User: The target is Gp1: MSAETRIDTVQLAGMLPHDPTFREWVAIFTPHIETVTEAQAAQFIRLVCEIESRAELATNQEAARRFHTILRRTFVAWRDARHRRR

The starting nanobody, numbered sequentially like the target, is: EVQLVESGGGLVQAGGSLRLFCAASGFTLSSYFVAWLRQAPGKRREWVAYISRRGSALYADSVRDRFTISRDNAKNTVSLQMNSLKPEDTAIYFCAASNSSDPLSGLNVDSYTHWGQGTQVTVSS

The predicted pose of the binder on its target:
Amino acid sequence: MSAETRIDTVQLAGMLPHDPTFREWVAIFTPHIETVTEAQAAQFIRLVCEIESRAELATNQEAARRFHTILRRTFVAWRDARHRRR
Amino acid sequence: EVQLVESGGGLVQAGGSLRLFCAASGFTLSSYFVAWLRQAPGKRREWVAYISRRGSALYADSVRDRFTISRDNAKNTVSLQMNSLKPEDTAIYFCAASNSSDPLSGLNVDSYTHWGQGTQVTVSS
Repeated sequence: MSAETRIDTVQLAGMLPHDPTFREWVAIFTPHIETVTEAQAAQFIRLVCEIESRAELATNQEAARRFHTILRRTFVAWRDARHRRR
Repeated sequence: EVQLVESGGGLVQAGGSLRLFCAASGFTLSSYFVAWLRQAPGKRREWVAYISRRGSALYADSVRDRFTISRDNAKNTVSLQMNSLKPEDTAIYFCAASNSSDPLSGLNVDSYTHWGQGTQVTVSS
């Protein structure tokens, strides 16, 4: 994974919490949070990727792998499954 | 002889503070997700806070900005600092641990395999 690809990962991790569809997906895993805020979605990313800051995604290959395989791929699959019914 | 033991519970007046501790013996807590959960009389057990192995935390809405979960790997403990306590916080508080390789399933309380016996927190008005 190139340094430019890991920088793109940091940018995407910063953008996802602002996406209300992403926050809806996060809510599936957090039933005691009635409405997931952008700050809570950002913290969810850090928790799943096992990082303290998003900058770590640029320098830690294992964290970037968790972001793409556990978080992004799973979210995109869930989102696409909803759209296919329409 | 694997154990989690909670301590630090007690009676406190509304607006007060308590600090709970969760100590592990027989295993190393640093490789575990740790959660605090609570159960009020007549209610379901609910999660309160999670902390990852790296120290990232997530809180239930009812305690956000008032409670802080932290870990001390050198002491093999996790703690919950509880500030601005309200009567609604009255409950038995449990710590639990999960070493699931999938952090998404680690957010599900049903995946937790090590539990303490609980410590009572009572907040009077």

Advisor: All structures and binding outcomes here come from computation, not from experiment.

User: The first variant combines R54L in CDR2 with D102W in CDR3. Binder R54 rests against target E50, hydrogen-bonds to its backbone and forms a salt bridge with target E56, while binder D102 only grazes target I70. What happens?

Advisor: The variant is predicted to bind more weakly, so the starting sequence remains the working design. It has no reliable bound structure. Removing a positive charge beside two target glutamates is a plausible cost, but the bulky tryptophan could also contribute.

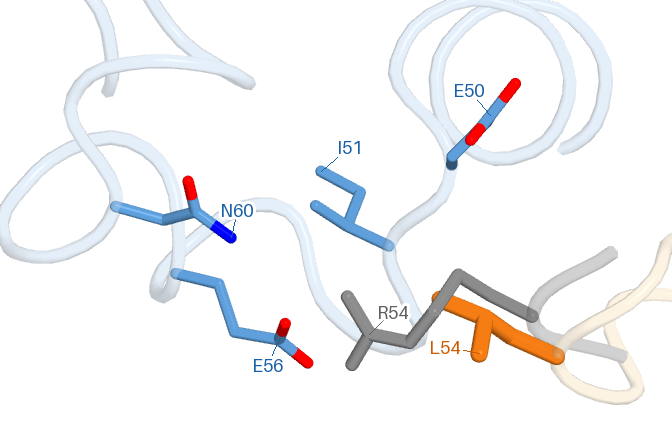
Binder R54L near target E50, I51 and E56, with the old side chain gray, the new one orange and target residues blue. Throughout, dashed lines are the polar contacts of just the one model drawn; the discussion ignores those that don't recur across predictions.

User: What about L104F? This CDR3 leucine sits against target W25, F29, F44 and I70.

Advisor: The modelled interaction probably gets weaker, and the leucine stays. Where the phenylalanine would sit is uncertain. An aromatic ring suits such neighbors chemically, but it may be too large or rigid for the space between them.

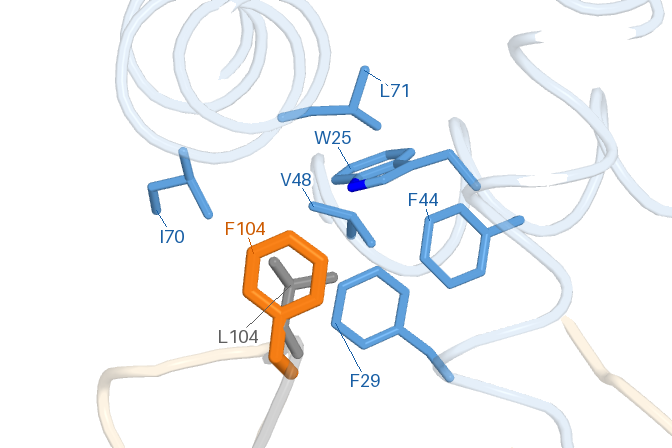
Binder L104F among target W25, F29, F44 and I70.

User: Suppose R54G is made alone, removing the binder side chain that reaches target E50 and E56.

Advisor: That is predicted to be harmful and is not kept. No dependable pose emerges, but with a single replacement the result suggests that the arginine is useful, perhaps through its attraction to the acidic patch. Glycine may also loosen the loop.

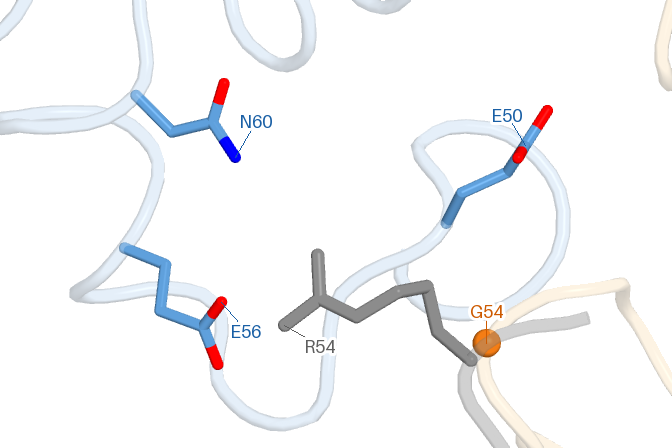
Binder R54G with target E50, E56 and N60.

User: In CDR3, P103 lies against target V48 and I70. How does P103V fare?

Advisor: It is predicted to bind far more tightly and becomes the working design. V103 touches target L47, V48 and E50, and neighboring binder D102 now settles against target I70. The branched side chain may fit this largely hydrophobic surface better, and releasing proline's backbone constraint may help the loop adjust.

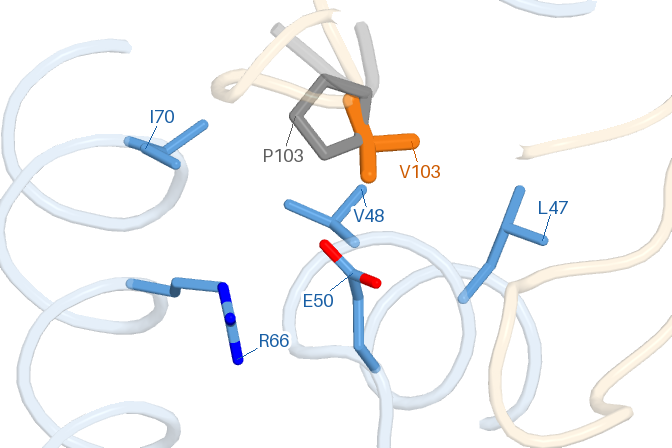
Binder P103V beside target L47, V48, E50 and I70.

User: With V103 in place, binder R54 contacts target E50 and E52 and pairs with E56. What does R54L do by itself?

Advisor: It is predicted to diminish binding, so R54 stays. Leucine still touches target E50 but loses the E52 contact and the E56 salt bridge. Nonpolar contact apparently cannot substitute for arginine's charge and reach.

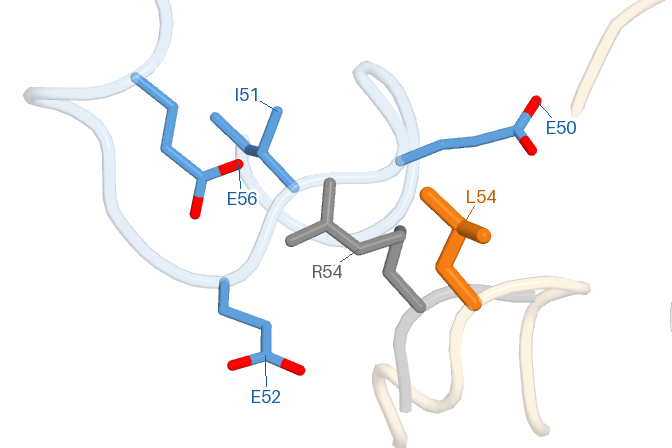
Binder R54L with target E50, I51, E52 and E56.

User: Binder S98, in CDR3, has no lasting contact with the target. Does S98G matter?

Advisor: This variant is expected to be a much weaker binder and is set aside. It cannot be placed on the target with confidence, and direct contacts do not explain the loss. One possibility is that glycine makes the base of CDR3 too flexible to hold the loop in position.

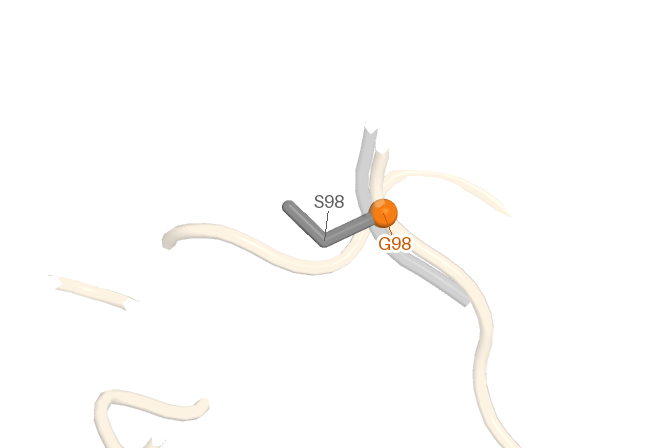
Binder S98G, with the variant laid onto the working design's pose and no target residue close enough to draw.

User: Another variant pairs R54L with N108R. Binder R54 meets target E50, E52 and E56, whereas N108 in CDR3 has no regular partner on the target.

Advisor: The modelled interaction gets weaker, and neither replacement is adopted. L54 again retains only target E50, and R108 finds no steady partner. Restoring the binder's net charge elsewhere does not seem to make up for a specific salt bridge.

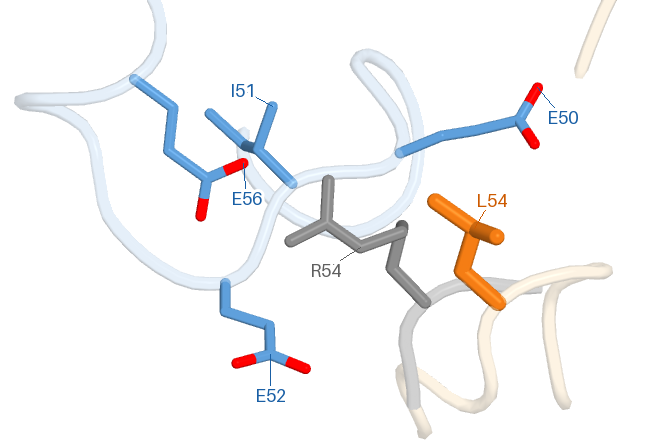
Binder R54L, from the paired variant, near target E50, E52 and E56.

User: What about R53N? This CDR2 arginine forms a salt bridge with target E50.

Advisor: The replacement is predicted to be harmful, so R53 is retained. N53 makes no stable target contact, and the pose shifts. Binder R54 switches its salt bridge from target E56 to E50, the backbone of binder Y59 gains a hydrogen bond to target Q43, and binder L107 meets target T30. Meanwhile, binder E46 and Y50 lose their packing against target H32 and L47, respectively. A likely reading is that the acidic patch is better served by two arginines than by one.

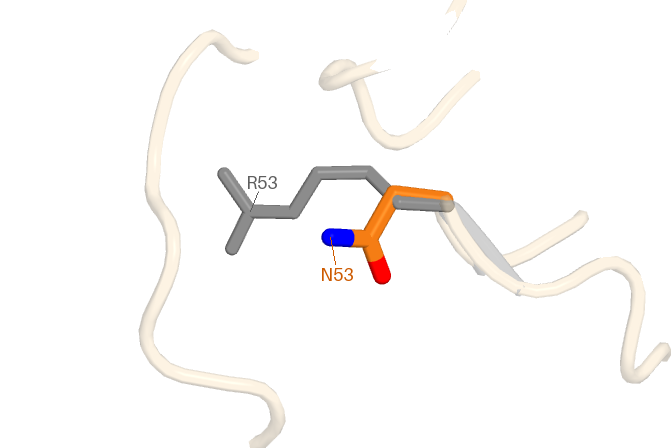
Binder R53N, with the old binder laid onto the new pose and no target residue close enough to draw.

User: Binder I51 in CDR2 only brushes target L47. What follows from I51L?

Advisor: Predicted binding is much weaker, with no trustworthy pose, and the isoleucine stays. So faint a contact does not account for the result. Moving the side chain's branch point may disturb the packing within the nanobody that supports CDR2.

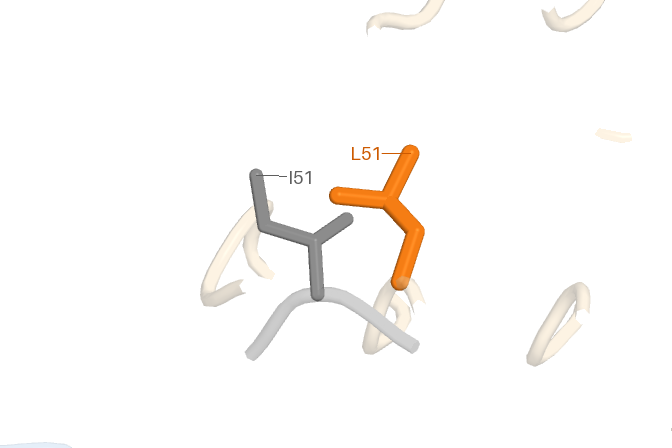
Binder I51L, with no target residue near enough to be shown.

User: And L107Y? This CDR3 leucine leans on target F29 and F44.

Advisor: It is predicted to diminish binding sharply, leaving the working design unchanged. The new contacts cannot be assigned reliably. Tyrosine's ring may crowd the two target phenylalanines, and its hydroxyl may lack a partner there.

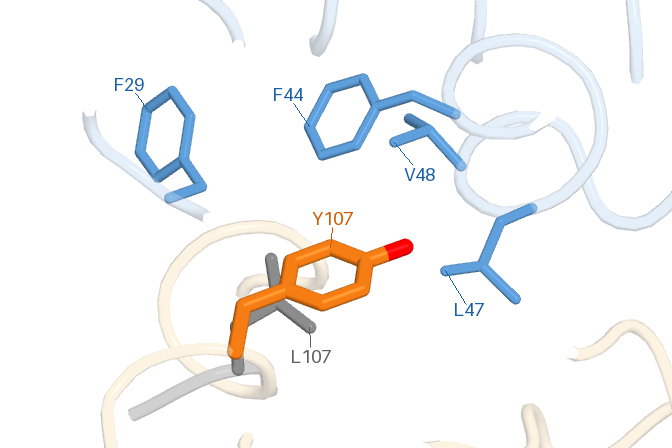
Binder L107Y near target F29, F44, L47 and V48.

User: Consider S56A together with N108R. In CDR2, S56 touches target R46 and hydrogen-bonds to the backbone of target I51. Binder N108 has no consistent contact.

Advisor: The pair is predicted to boost binding, and both replacements join V103 in the working design. A56 gives up the hydrogen bond but nestles against target R46 and L47, while R108 still has no steady partner. Binder R53 also gains packing against target E50, as does binder L58 against target F44. A small nonpolar side chain may seat CDR2 better, although neither replacement is tested alone, so the credit belongs to the pair.

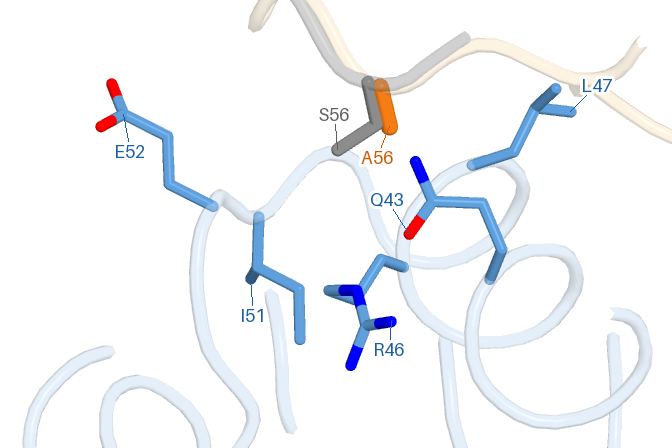
Binder S56A beside target R46, L47 and I51.

User: What if CDR2 takes both Y50W and S52Y? Binder Y50 lightly touches target F29 and L47, and binder S52 rests on that same L47.

Advisor: The modelled interaction gets far weaker, so both are dropped. No convincing bound arrangement is found. Each replacement adds bulk near target L47, which may keep the surfaces from closing together, but their effects cannot be separated.

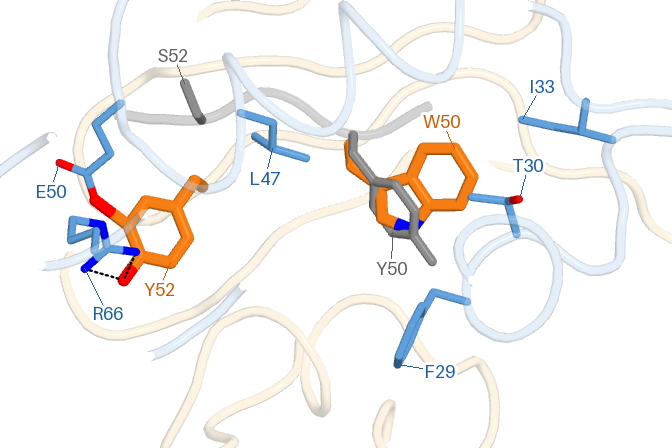
Binder Y50W and S52Y with target F29, T30, I33, L47 and E50.

User: In CDR2, L58 fits against target Q40, Q43, F44 and L47. How does L58I compare?

Advisor: It is expected to be a much weaker binder, and L58 stays. Isoleucine keeps target Q43, F44 and L47 but no longer reaches Q40. Since the two side chains are equal in size and similarly hydrophobic, shape is the likely issue: isoleucine branches closer to the backbone.

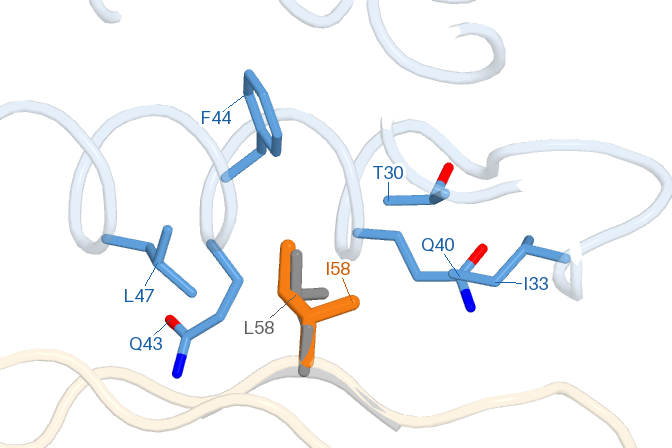
Binder L58I among target Q40, Q43, F44 and L47.

User: How about A57S with L58W? The backbone of binder A57 hydrogen-bonds to target Q43, and L58 has the contacts just described.

Advisor: Together they are predicted to be very harmful, and neither is carried forward. S57 preserves the backbone bond. W58 keeps leucine's partners, adds target V26 and hydrogen-bonds to the backbone of target F29. However, binder F33 loses target L47, and binder W47 loses target T30 and I33. The large ring may gain its contacts at its neighbors' expense, though a cost from S57 cannot be excluded.

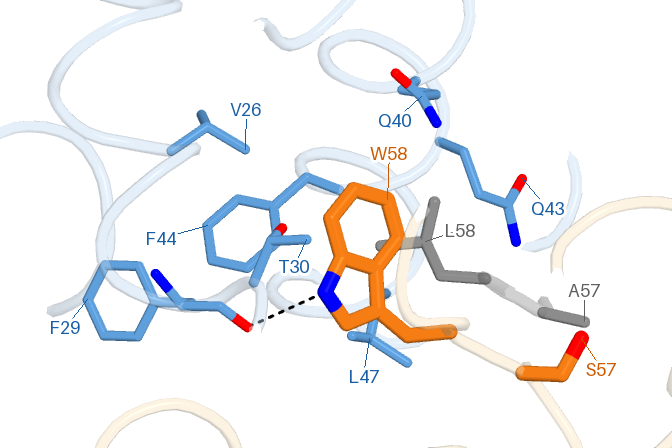
Binder A57S and L58W with target V26, F29, Q40, Q43, F44 and L47.

User: Take L58F plus L104F. Binder L58 contacts target Q40, Q43, F44 and L47, and binder L104 now contacts target W25, F29, F44, V48, I70 and T74.

Advisor: This variant is predicted to bind far more weakly, so both leucines remain. Its pose is unresolved, and the blame cannot be divided. The result fits the earlier suggestions that both sites prefer leucine's shape.

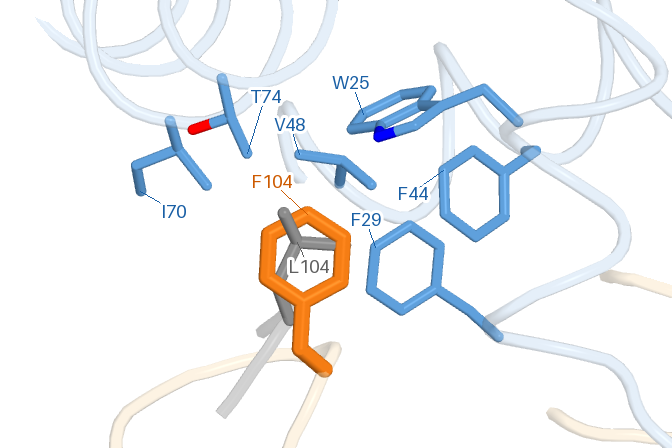
Binder L104F surrounded by target W25, F29, F44, V48, I70 and T74.

User: What do R53H and L107F do together? Binder R53 lies against target E50 and forms a salt bridge with it, while binder L107 touches target F29 and F44.

Advisor: They are predicted to diminish binding greatly and are discarded. There is no reliable structure to inspect. Histidine is shorter than arginine and mostly uncharged at neutral pH, so the salt bridge is probably lost, and phenylalanine may crowd position 107 as proposed for tyrosine. Either or both could be responsible.

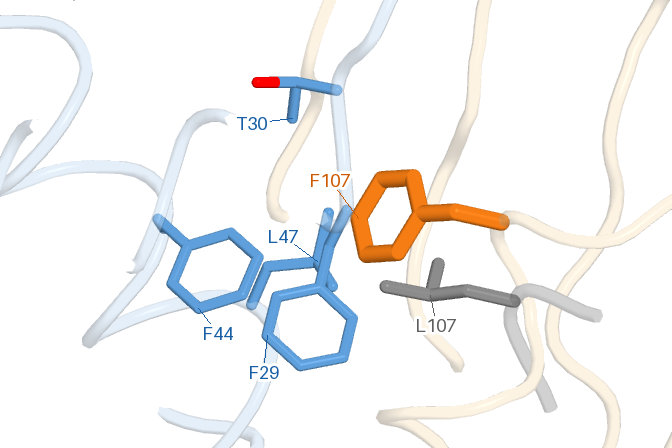
Binder L107F near target F29, T30, F44 and L47, with the variant laid onto the working design's pose.

User: Suppose S52G is combined with D102N. Binder S52 sits against target L47, and binder D102 against target I70.

Advisor: The combination is predicted to be helpful, and both replacements enter the working design. N102 stays against target I70, while G52 only skims target L47. Binder L58, L104 and L107 lose their packing with target L47, V48 and F29, respectively, so the contacts do not explain the gain. A neutral amide may be easier to bury beside isoleucine than a charged carboxylate, or glycine may relax CDR2, but neither effect is isolated.

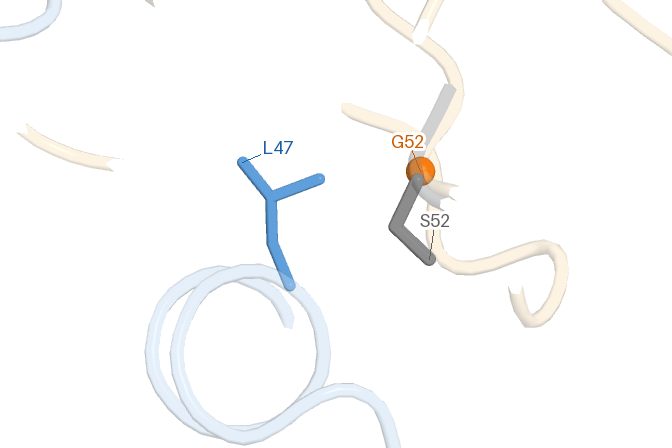
Binder S52G next to target L47.

User: Binder R54 now lies along target E50, I51 and E52, hydrogen-bonds to the E50 backbone and forms salt bridges with E52 and E56. What does R54L do in this setting?

Advisor: The modelled interaction gets weaker, and the arginine is kept. Leucine touches target E50 and I51 but supplies neither the hydrogen bond nor the salt bridges, which again suggests that this site needs a long, positively charged side chain.

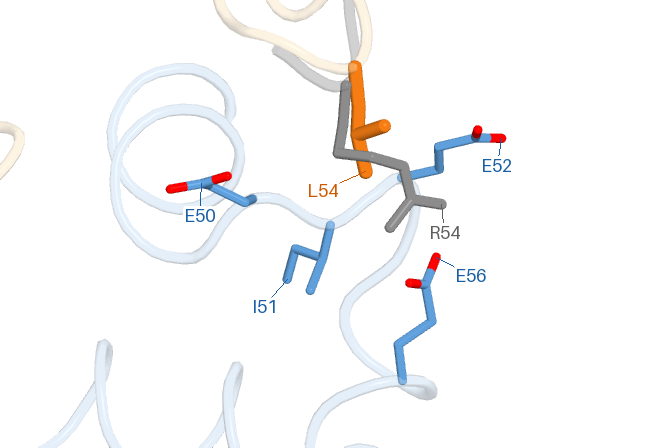
Binder R54L alongside target E50, I51, E52 and E56.

User: Which design comes out best overall?

Advisor: The working design carrying S52G, S56A, D102N, P103V and N108R. It is predicted to bind far more tightly than the starting nanobody, and its interface is modelled with confidence.

Its sequence is: EVQLVESGGGLVQAGGSLRLFCAASGFTLSSYFVAWLRQAPGKRREWVAYIGRRGAALYADSVRDRFTISRDNAKNTVSLQMNSLKPEDTAIYFCAASNSSNVLSGLRVDSYTHWGQGTQVTVSS

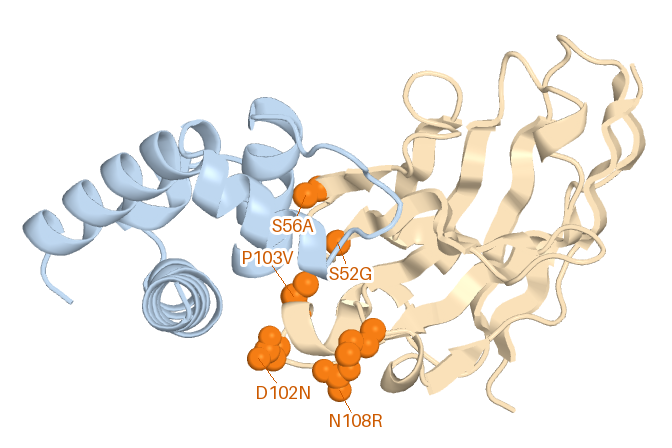
The whole final complex, with the target pale blue, the binder pale orange and the side chains that differ from the start as orange spheres.

User: What does this target want from a binder?

Advisor: The predictions favor arginines at binder positions 53 and 54, facing target E50, E52 and E56. On the hydrophobic surface they favor moderately sized aliphatic side chains: binder V103 against target L47 and V48, L104 against target W25, F29, F44 and I70, and L58 against target Q40, Q43 and F44. Valine at 103 is the one gain traceable to a single replacement. Small residues at binder positions 52 and 56 and a neutral one at 102 are favored only as parts of pairs, as is R108, which has no steady contact.

The modelled interface also uses the backbone of binder A57 to engage target Q43, and binder framework residues E46, W47 and D61 to meet the target loop from H32 to E34, though no variant tests those framework positions.

The predictions argue against removing either CDR2 arginine, putting aromatic rings at binder positions 58, 104 or 107, or enlarging 50 and 52 together. They also favor keeping binder I51 and S98, which may support the loops despite little or no target contact. Even exchanging leucine and isoleucine at binder position 51 or 58 is predicted to be very harmful, so side chain shape appears to matter along with hydrophobicity.